# Shaping a nanobody against a Vibrio chalcone isomerase domain

The target was a chalcone isomerase domain-containing protein from Vibrio, possibly represented here by a single domain.

Target sequence: MLSLTLSPASFASPVASLNPVASLNKVGAGQMDYLFWSIYKAEYYLDSDLDQATLTVEEKLSDDSTRALKIEYLRAIESKALIQATAEQWQQLGYPKSKIDQWVAPLKVIWPNVESGSTLTVKVTSQGASQFYFNNALIGQVQDAQFGQAFLSIWLSEETSEPQLRRQLLGLRK

The starting binder was a nanobody, with this sequence: EVQLVESGGGLVQAGGSLRLSCVASGISSSLDSVAWYRQPPGNERDWVATIKESYTNFADSVKGRFTVSRDNAKNTLYLQMNSLEPEDTATYYCWDFDKDIWGQGTLVTVSS

The predicted pose of the binder on its target:
Amino acid sequence: MLSLTLSPASFASPVASLNPVASLNKVGAGQMDYLFWSIYKAEYYLDSDLDQATLTVEEKLSDDSTRALKIEYLRAIESKALIQATAEQWQQLGYPKSKIDQWVAPLKVIWPNVESGSTLTVKVTSQGASQFYFNNALIGQVQDAQFGQAFLSIWLSEETSEPQLRRQLLGLRK
Amino acid sequence: EVQLVESGGGLVQAGGSLRLSCVASGISSSLDSVAWYRQPPGNERDWVATIKESYTNFADSVKGRFTVSRDNAKNTLYLQMNSLEPEDTATYYCWDFDKDIWGQGTLVTVSS
């Protein structure tokens, strides 16, 4: 056993070189504020070679493509609060409690506490898997295709609690 | 200052088993939020498993073959690797993702 207790100088975070959205195209970006607090910036991405100006809203929402939502937090938030907020948004959208409980369960292992500058990215593949990246490091997955649809619907449903953010994420005119 | 040290790597034949340890040093340190990664020779790091408190999430390539256990009294997480395949050959790292601290890695070689 080697007694080396220090990482090599070249051992930068390996995730800095593996941007999970590098092969995707940005559709839009916005910021979430609550009262006077800036909470996070969000960016929506799609796996499409087509010019974003030519895509319809339905094409931007299609589950035939890989879709990603990258969130950069502007303040520290505990994982329990992130999970509670997510469950509340699912409830507001009308999902049944049994599904919400099922979808919350994997988040308890996957989601970290975040700080200002932390990123949490979900990549929903065309096969229906949801992959979560914390600061560009893959830290978990959910294989339930309904989860990915439901999770992205928090921002992208017409029934979202944040319709201005939805328009920004979809690259629509304000 | 918290440090993580992996151990238990070595040479094993295909079909064999190894148990890796991730030990946190420091009073009041905990291993509540840890991910295991592996780096095959000449390749980028791959995610293996995430452990938070009592919950676990595994990559598909290791699901059913790898398990995790915890000894809180020793500040140690264990990665039990069964039914090893040559594709499991890699340096294995543990990462405390709340503290953003990586271990130095332990080499596992699975021979055919």

All structures and binding outcomes below were computed, and none was measured in an assay. Residues are numbered sequentially along each chain, without an antibody numbering scheme.

The site on the target included strand residues Ala137 to Gln141, the helical stretch Lys108 to Ile110, the loop following it, and a loop near the N-terminus. The nanobody met this surface with its framework and its binding loops CDR2 and CDR3. Each design was built from, and compared with, the best one so far, called the working design.

## 1. Binder positions 57 and 97

The first design had tryptophan in place of Asn57 in CDR2 and histidine in place of Phe97 in CDR3. Asn57 had touched the target's Val109 and Ile110 and hydrogen-bonded to its Gln141 backbone, while Phe97 lay against its Pro112 and Phe134.

The predicted consequence was greatly weakened binding, and no reliable complex emerged. Tryptophan may have been too bulky, or histidine too polar, but their effects could not be separated.

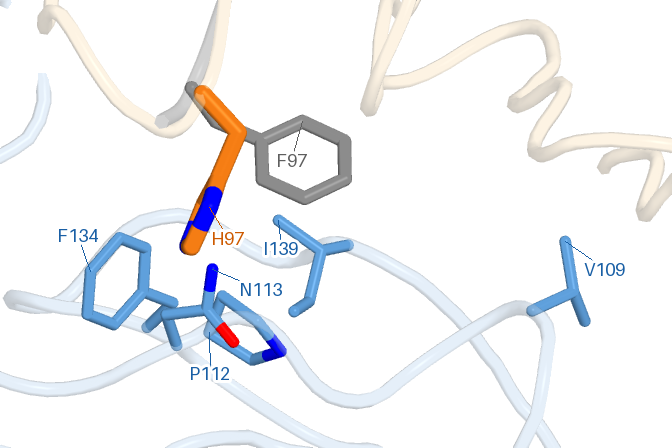
Histidine in place of Phe97, overlaid on the earlier pose near target Pro112 and Phe134, with the old side chain gray, the new one orange and target residues blue. Only one of the repeated predictions is pictured each time, with dashes for its possible hydrogen bonds; the discussion ignores those that don't recur across predictions.

## 2. Binder position 50

This design had aspartate in place of Thr50, a CDR2 residue hydrogen-bonded to the backbone of the target's Ile139.

Its predicted affinity sank far below that of the working design, and its placement was uncertain. A negative charge is costly to bury and probably suited this largely nonpolar spot poorly.

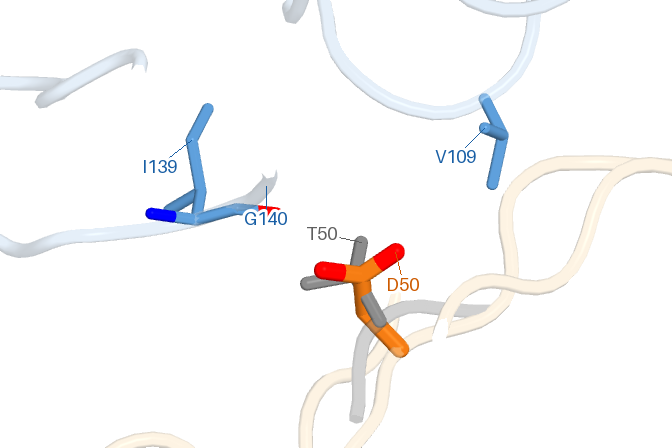
Aspartate in place of Thr50, overlaid on the earlier pose near target Val109 and Ile139.

## 3. Binder positions 51 and 97

Alanine was put in place of both Ile51 and Phe97. Ile51, in CDR2, had only grazed the target's Val109, whereas Phe97 rested on its Pro112 and Phe134.

Modelled recognition of the target was much poorer, with no dependable binding geometry. Removing the ring may have left a gap, and shortening Ile51 may have loosened CDR2.

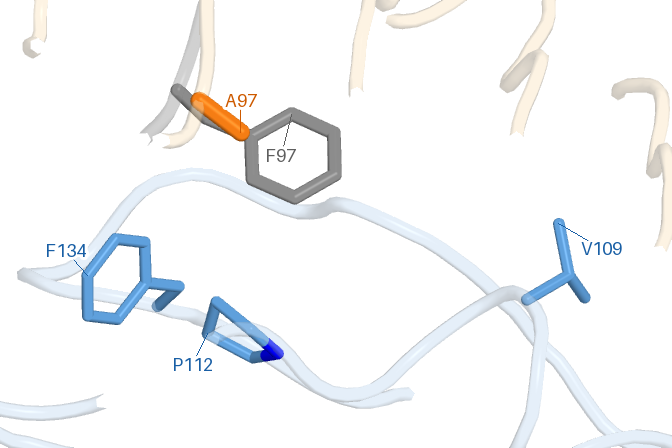
Alanine in place of Phe97, overlaid on the earlier pose near target Pro112 and Phe134.

## 4. Binder position 98

Here glutamine stood in place of Asp98, a CDR3 residue that only brushed the target's Pro112 and Asn113.

The change was predicted to strengthen binding. Gln98 settled against Asn113 and hydrogen-bonded to its backbone, probably because glutamine reaches farther than aspartate and can donate as well as accept hydrogen bonds. This became the working design.

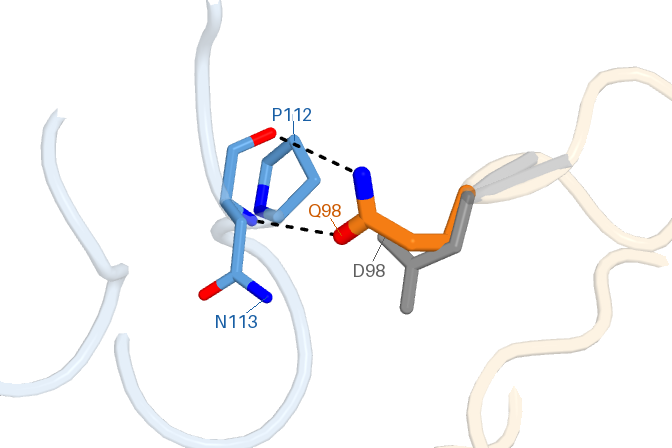
Glutamine in place of Asp98, beside target Pro112 and Asn113.

## 5. Binder position 52

The next change was aspartate in place of Lys52 in CDR2. The lysine had leaned on the target's Val109 and hydrogen-bonded to its Ser79 and the backbone of its Trp111.

Computed affinity fell far below that of the working design, and no trustworthy pose was found. Aspartate reversed the charge and probably lacked both the reach and the hydrogen-bond donor that lysine supplied.

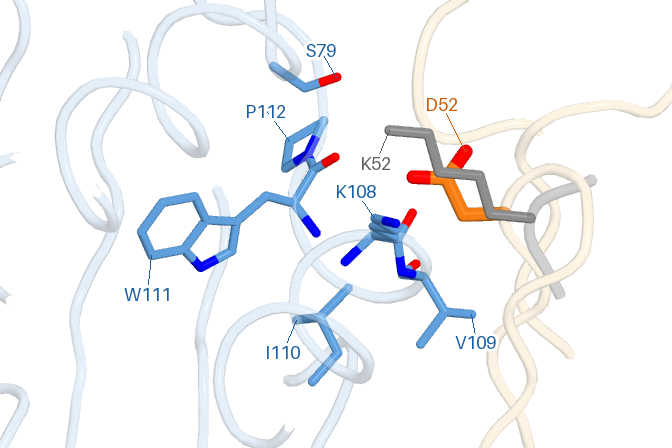
Aspartate in place of Lys52, overlaid on the earlier pose near target Ser79, Val109 and Trp111.

## 6. Binder positions 97 and 98

This design combined glutamine in place of Phe97 with serine in place of Gln98. The outgoing residues had contacted the target's Pro112 and Asn113, respectively.

Recognition was predicted to be much poorer. Gln97 merely skimmed Ile110, Pro112 and Ile139, Ser98 made no lasting contact, and the binder's Trp95 left the target's Ala137. Together, a polar residue facing a nonpolar patch and a shortened neighbor seemed to loosen CDR3.

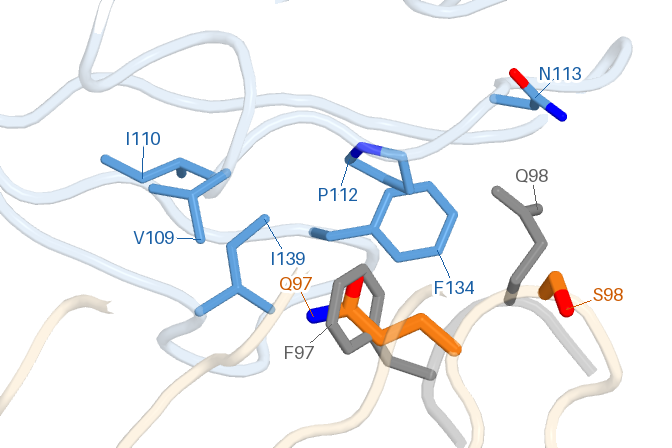
Glutamine in place of Phe97 and serine in place of Gln98, near target Pro112, Asn113 and Ile139.

## 7. Binder position 95

Tyrosine was put in place of Trp95, the CDR3 residue lying against the target's Ala137.

The modelled consequence was weakened binding. Tyr95 kept no stable contact and the nanobody shifted, bringing its Phe97 onto the target's Ile139 and taking its Arg45 off the target's Pro14. Tryptophan's larger ring system probably bridged a space that tyrosine could not.

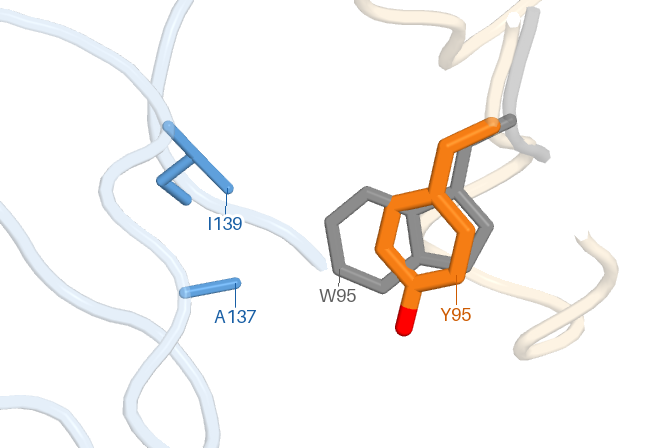
Tyrosine in place of Trp95, near target Ala137 and Ile139.

## 8. Binder positions 55 and 98

This design had glutamate in place of Tyr55 and leucine in place of Gln98. Tyr55, in CDR2, had covered the target's Lys108 and Val109, and Gln98 had bonded to its Asn113 backbone.

Predicted affinity dropped far beneath that of the working design, without a credible complex. Glutamate offered less nonpolar surface and leucine's side chain could not hydrogen-bond, so either might have been responsible.

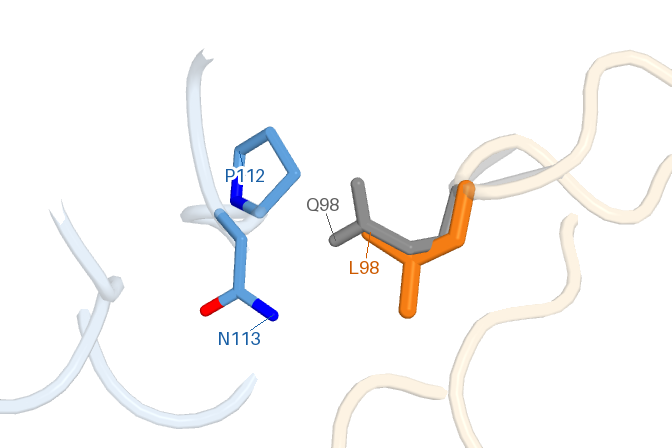
Leucine in place of Gln98, overlaid on the earlier pose near target Pro112 and Asn113.

## 9. Binder positions 57 and 59

The changes, both in CDR2, were histidine in place of Asn57 and glycine in place of Ala59. Asn57 had bonded to the backbone of the target's Gln141, a residue that Ala59 scarcely reached.

Computed recognition was much poorer, and the pose was unresolved. Histidine may have mismatched the hydrogen-bond geometry, or glycine may have made the loop too flexible.

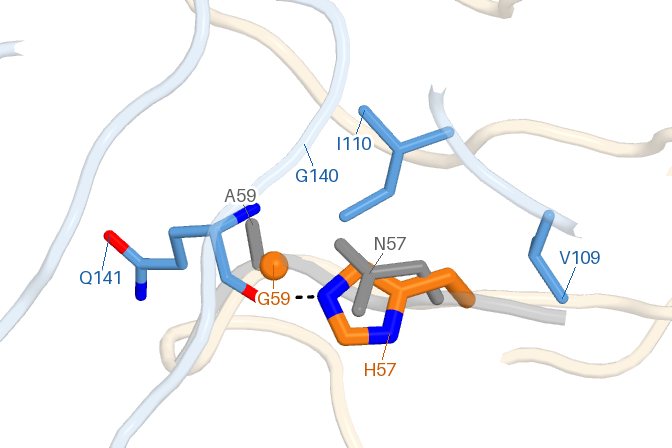
Histidine in place of Asn57 and glycine in place of Ala59, near target Ile110 and Gln141.

## 10. Binder position 50

Valine was put in place of Thr50, which hydrogen-bonded to the target's Ile139 backbone.

Binding was predicted to weaken greatly, and no reliable pose was obtained. Valine has nearly threonine's shape, with a methyl group instead of the hydroxyl. Alongside the aspartate result, this suggested that the position needed a small, neutral hydrogen-bonding group.

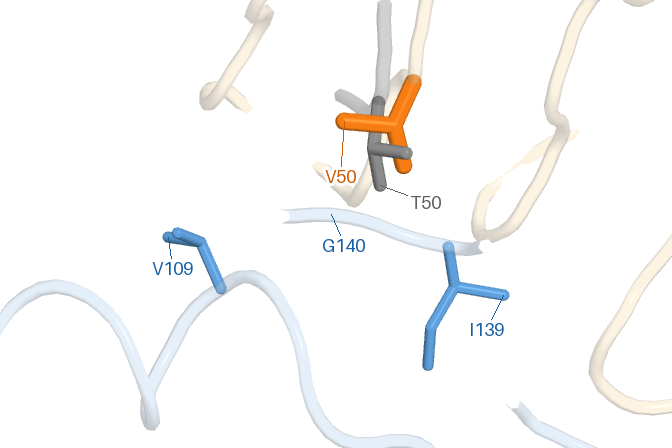
Valine in place of Thr50, near target Val109, Ile139 and Gly140.

## 11. Binder position 97

This design had isoleucine in place of Phe97, whose ring rested on the target's Pro112.

Its predicted affinity rose far above that of the working design. Ile97 nestled among Pro112, Phe134 and Ile139. The binder's Gln98 also reached the target's Pro112, although its Tyr55 lost the target's Lys108. A compact, branched hydrocarbon apparently fitted this nonpolar patch better than a flat ring. Ile97 joined Gln98 in the working design.

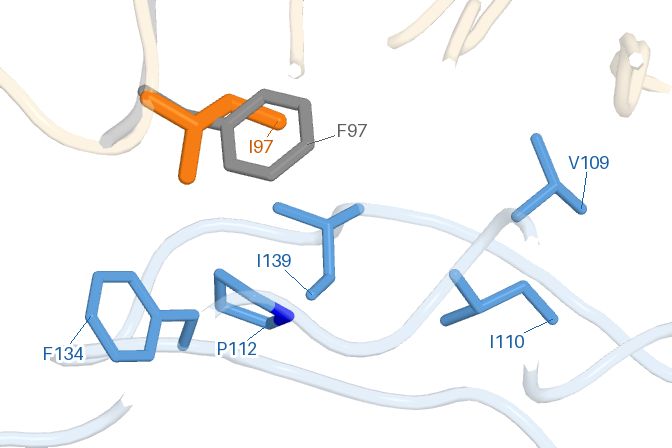
Isoleucine in place of Phe97, among target Pro112, Phe134 and Ile139.

## 12. Binder position 52

Here valine stood in place of Lys52, which still contacted the target's Ser79, Val109 and Trp111.

Modelled recognition was much poorer, with no convincing placement. Since neutral valine also fared badly, aspartate's negative charge was unlikely to be the whole explanation for the earlier result. Both replacements lacked lysine's length and amino group.

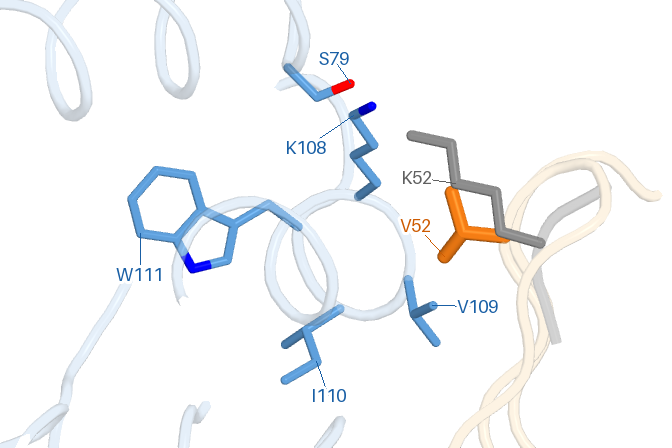
Valine in place of Lys52, near target Ser79, Val109 and Trp111.

## 13. Binder position 97

Tyrosine was put in place of Ile97, which sat among the target's Pro112, Phe134 and Ile139.

The computed consequence was greatly weakened binding. Tyr97 kept Pro112 and Ile139 and hydrogen-bonded to the Val109 backbone, but it lost Phe134, and the binder's Gln98 slipped off Pro112. The new bond apparently could not compensate for a ring's poorer fit.

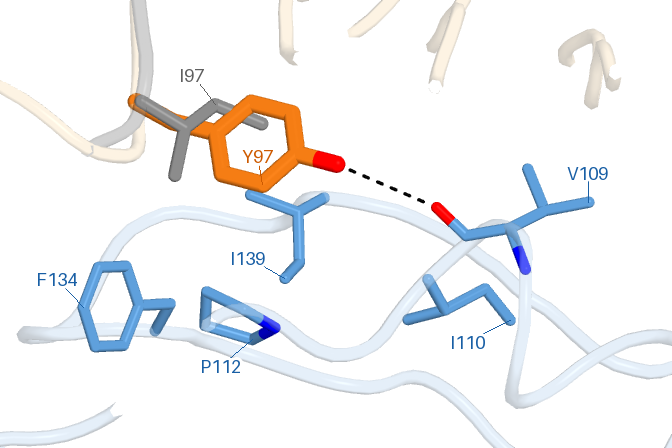
Tyrosine in place of Ile97, near target Val109, Pro112, Phe134 and Ile139.

## 14. Binder positions 33 and 55

This design paired arginine in place of Ser33 with leucine in place of Tyr55. Ser33, in CDR1, had no persistent contact, and Tyr55 touched the target's Val109.

Predicted affinity climbed above that of the working design. Arg33 hydrogen-bonded to the backbones of Lys108, Val109 and Trp111 and lay along Trp111 and Pro112, while Leu55 met Lys108 and Val109. The binder's Thr50 gained contact with Val109, and its Lys52 lost the bond to the target's Ser79.

Arginine plausibly suited the carbonyl groups exposed where a helix ends, and leucine the nonpolar surface nearby, but neither could be credited alone. Both were carried forward.

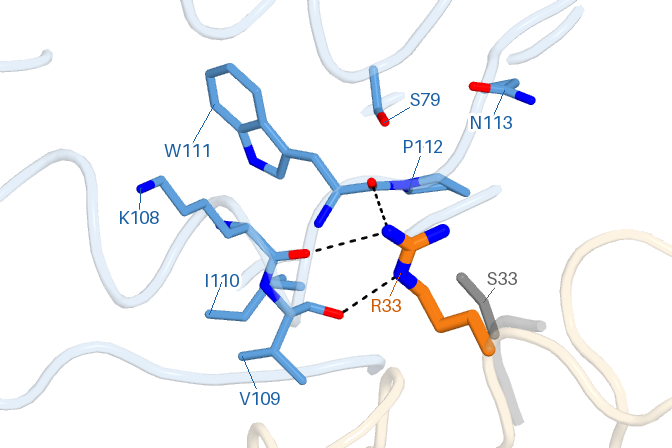
Arginine in place of Ser33, beside target Lys108, Val109, Trp111 and Pro112.

## 15. Binder position 57

Serine was put in place of Asn57, which touched the target's Ile110 and bonded to its Gln141 backbone.

Recognition was predicted to be poorer. Ser57 made only glancing contacts, and the backbone of the binder's Phe58 also lost its hydrogen bond to Gln141. Serine was probably too short to secure this part of CDR2.

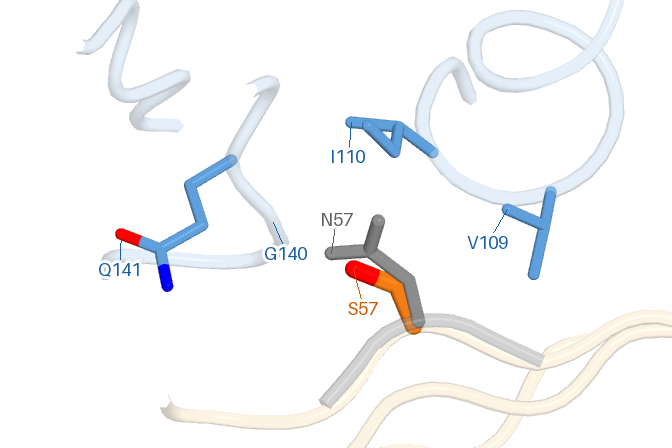
Serine in place of Asn57, near target Ile110, Gly140 and Gln141.

## 16. Binder position 98

This design had phenylalanine in place of Gln98, which contacted the target's Pro112 and Asn113 and bonded to the latter's backbone.

The change weakened predicted binding. Phe98 still touched Asn113 but gave up Pro112 and the hydrogen bond, although the binder's Arg33 settled against the target's Val109. A ring apparently could not substitute for the amide.

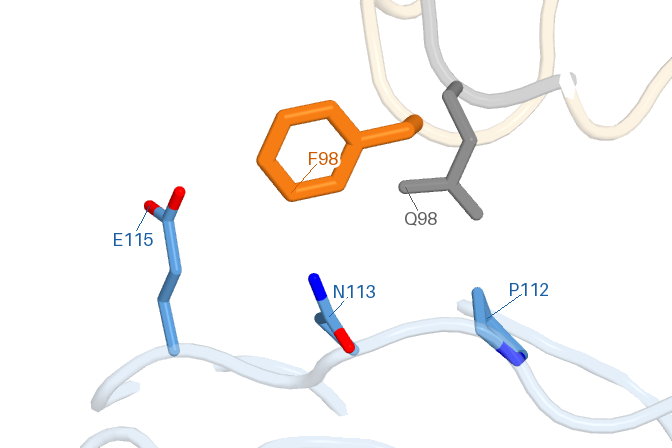
Phenylalanine in place of Gln98, near target Pro112 and Asn113.

## 17. Binder position 57

The change was glutamine in place of Asn57, the residue beside the target's Ile110 that bonded to its Gln141 backbone.

Computed affinity sank far below that of the working design. Gln57 lay against Val109 and Ile110, but neither it nor the binder's Phe58 bonded to Gln141, and the binder's Leu55 left the target's Lys108. One extra methylene group probably carried the amide out of position. With the serine result, this pointed to a strict length requirement.

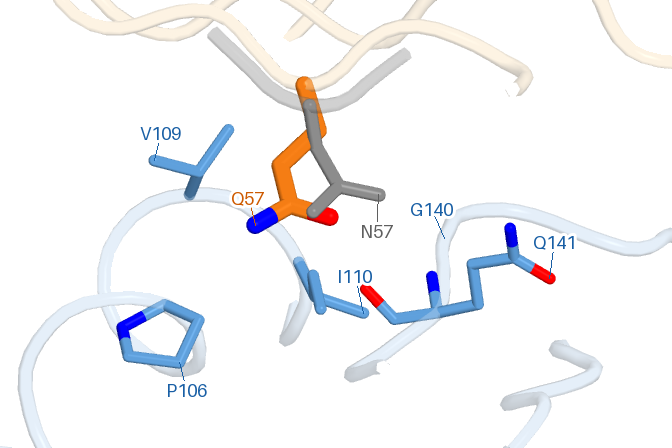
Glutamine in place of Asn57, near target Val109, Ile110 and Gln141.

## 18. Binder position 33

Tyrosine was put in place of Arg33, which bonded to the target's backbone at Lys108, Val109 and Trp111 and lay along Trp111 and Pro112.

Modelled recognition remained essentially intact. Tyr33 bonded to the Ile110 backbone and touched Pro112. The binder's Lys52 regained its bonds to the target's Ser79 and Trp111, and Asn57 reached Val109, while Thr50 lost Val109 and both Ile97 and Gln98 lost Pro112. These gains and losses seemed to balance, suggesting that a positive charge was not essential here. The working design kept arginine.

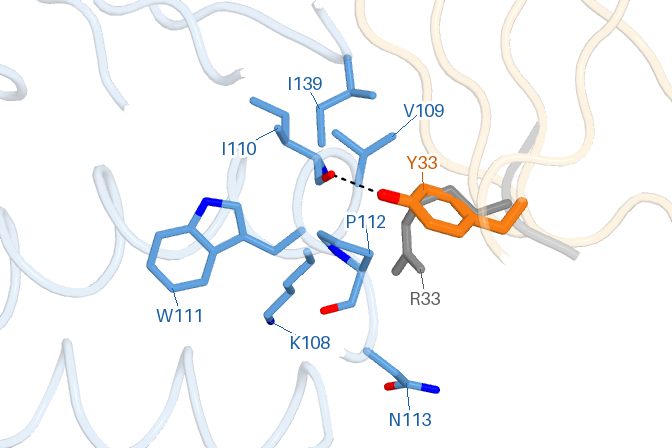
Tyrosine in place of Arg33, near target Ile110, Trp111 and Pro112.

## The resulting nanobody

The best design overall was design 14, carrying Arg33, Leu55, Ile97 and Gln98. It was predicted to bind far better than the starting nanobody, and its interface was modelled with confidence.

Final sequence: EVQLVESGGGLVQAGGSLRLSCVASGISSSLDRVAWYRQPPGNERDWVATIKESLTNFADSVKGRFTVSRDNAKNTLYLQMNSLEPEDTATYYCWDIQKDIWGQGTLVTVSS

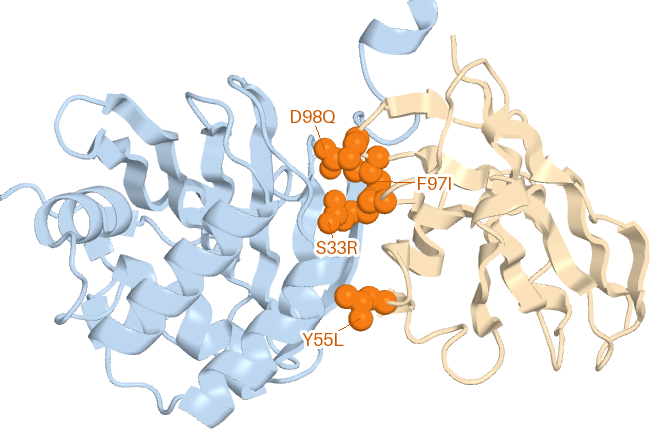
The whole final complex, with the target pale blue, the binder pale orange and side chains that differ from the start as orange spheres.

## What the target wants from a binder

The predictions favored close nonpolar fit combined with hydrogen bonds to the target's backbone. In the binder's CDR3, they favored a large tryptophan at 95 over the target's Ala137, a branched isoleucine at 97 among its Pro112, Phe134 and Ile139, and glutamine at 98 reaching its Asn113.

In CDR2, they favored threonine's hydroxyl at 50, a long lysine at 52 and asparagine's short amide at 57. Leucine at 55 was favored in combination with arginine at 33 in CDR1, where tyrosine served about equally well. The framework's Tyr37, Arg45, Trp47, Asp60 and Trp102 also contacted the target but were never varied.

The predictions argued against aspartate or valine at 50 and 52, a shorter or longer side chain at 57, a smaller ring at 95, and aromatic rings at 97 and 98.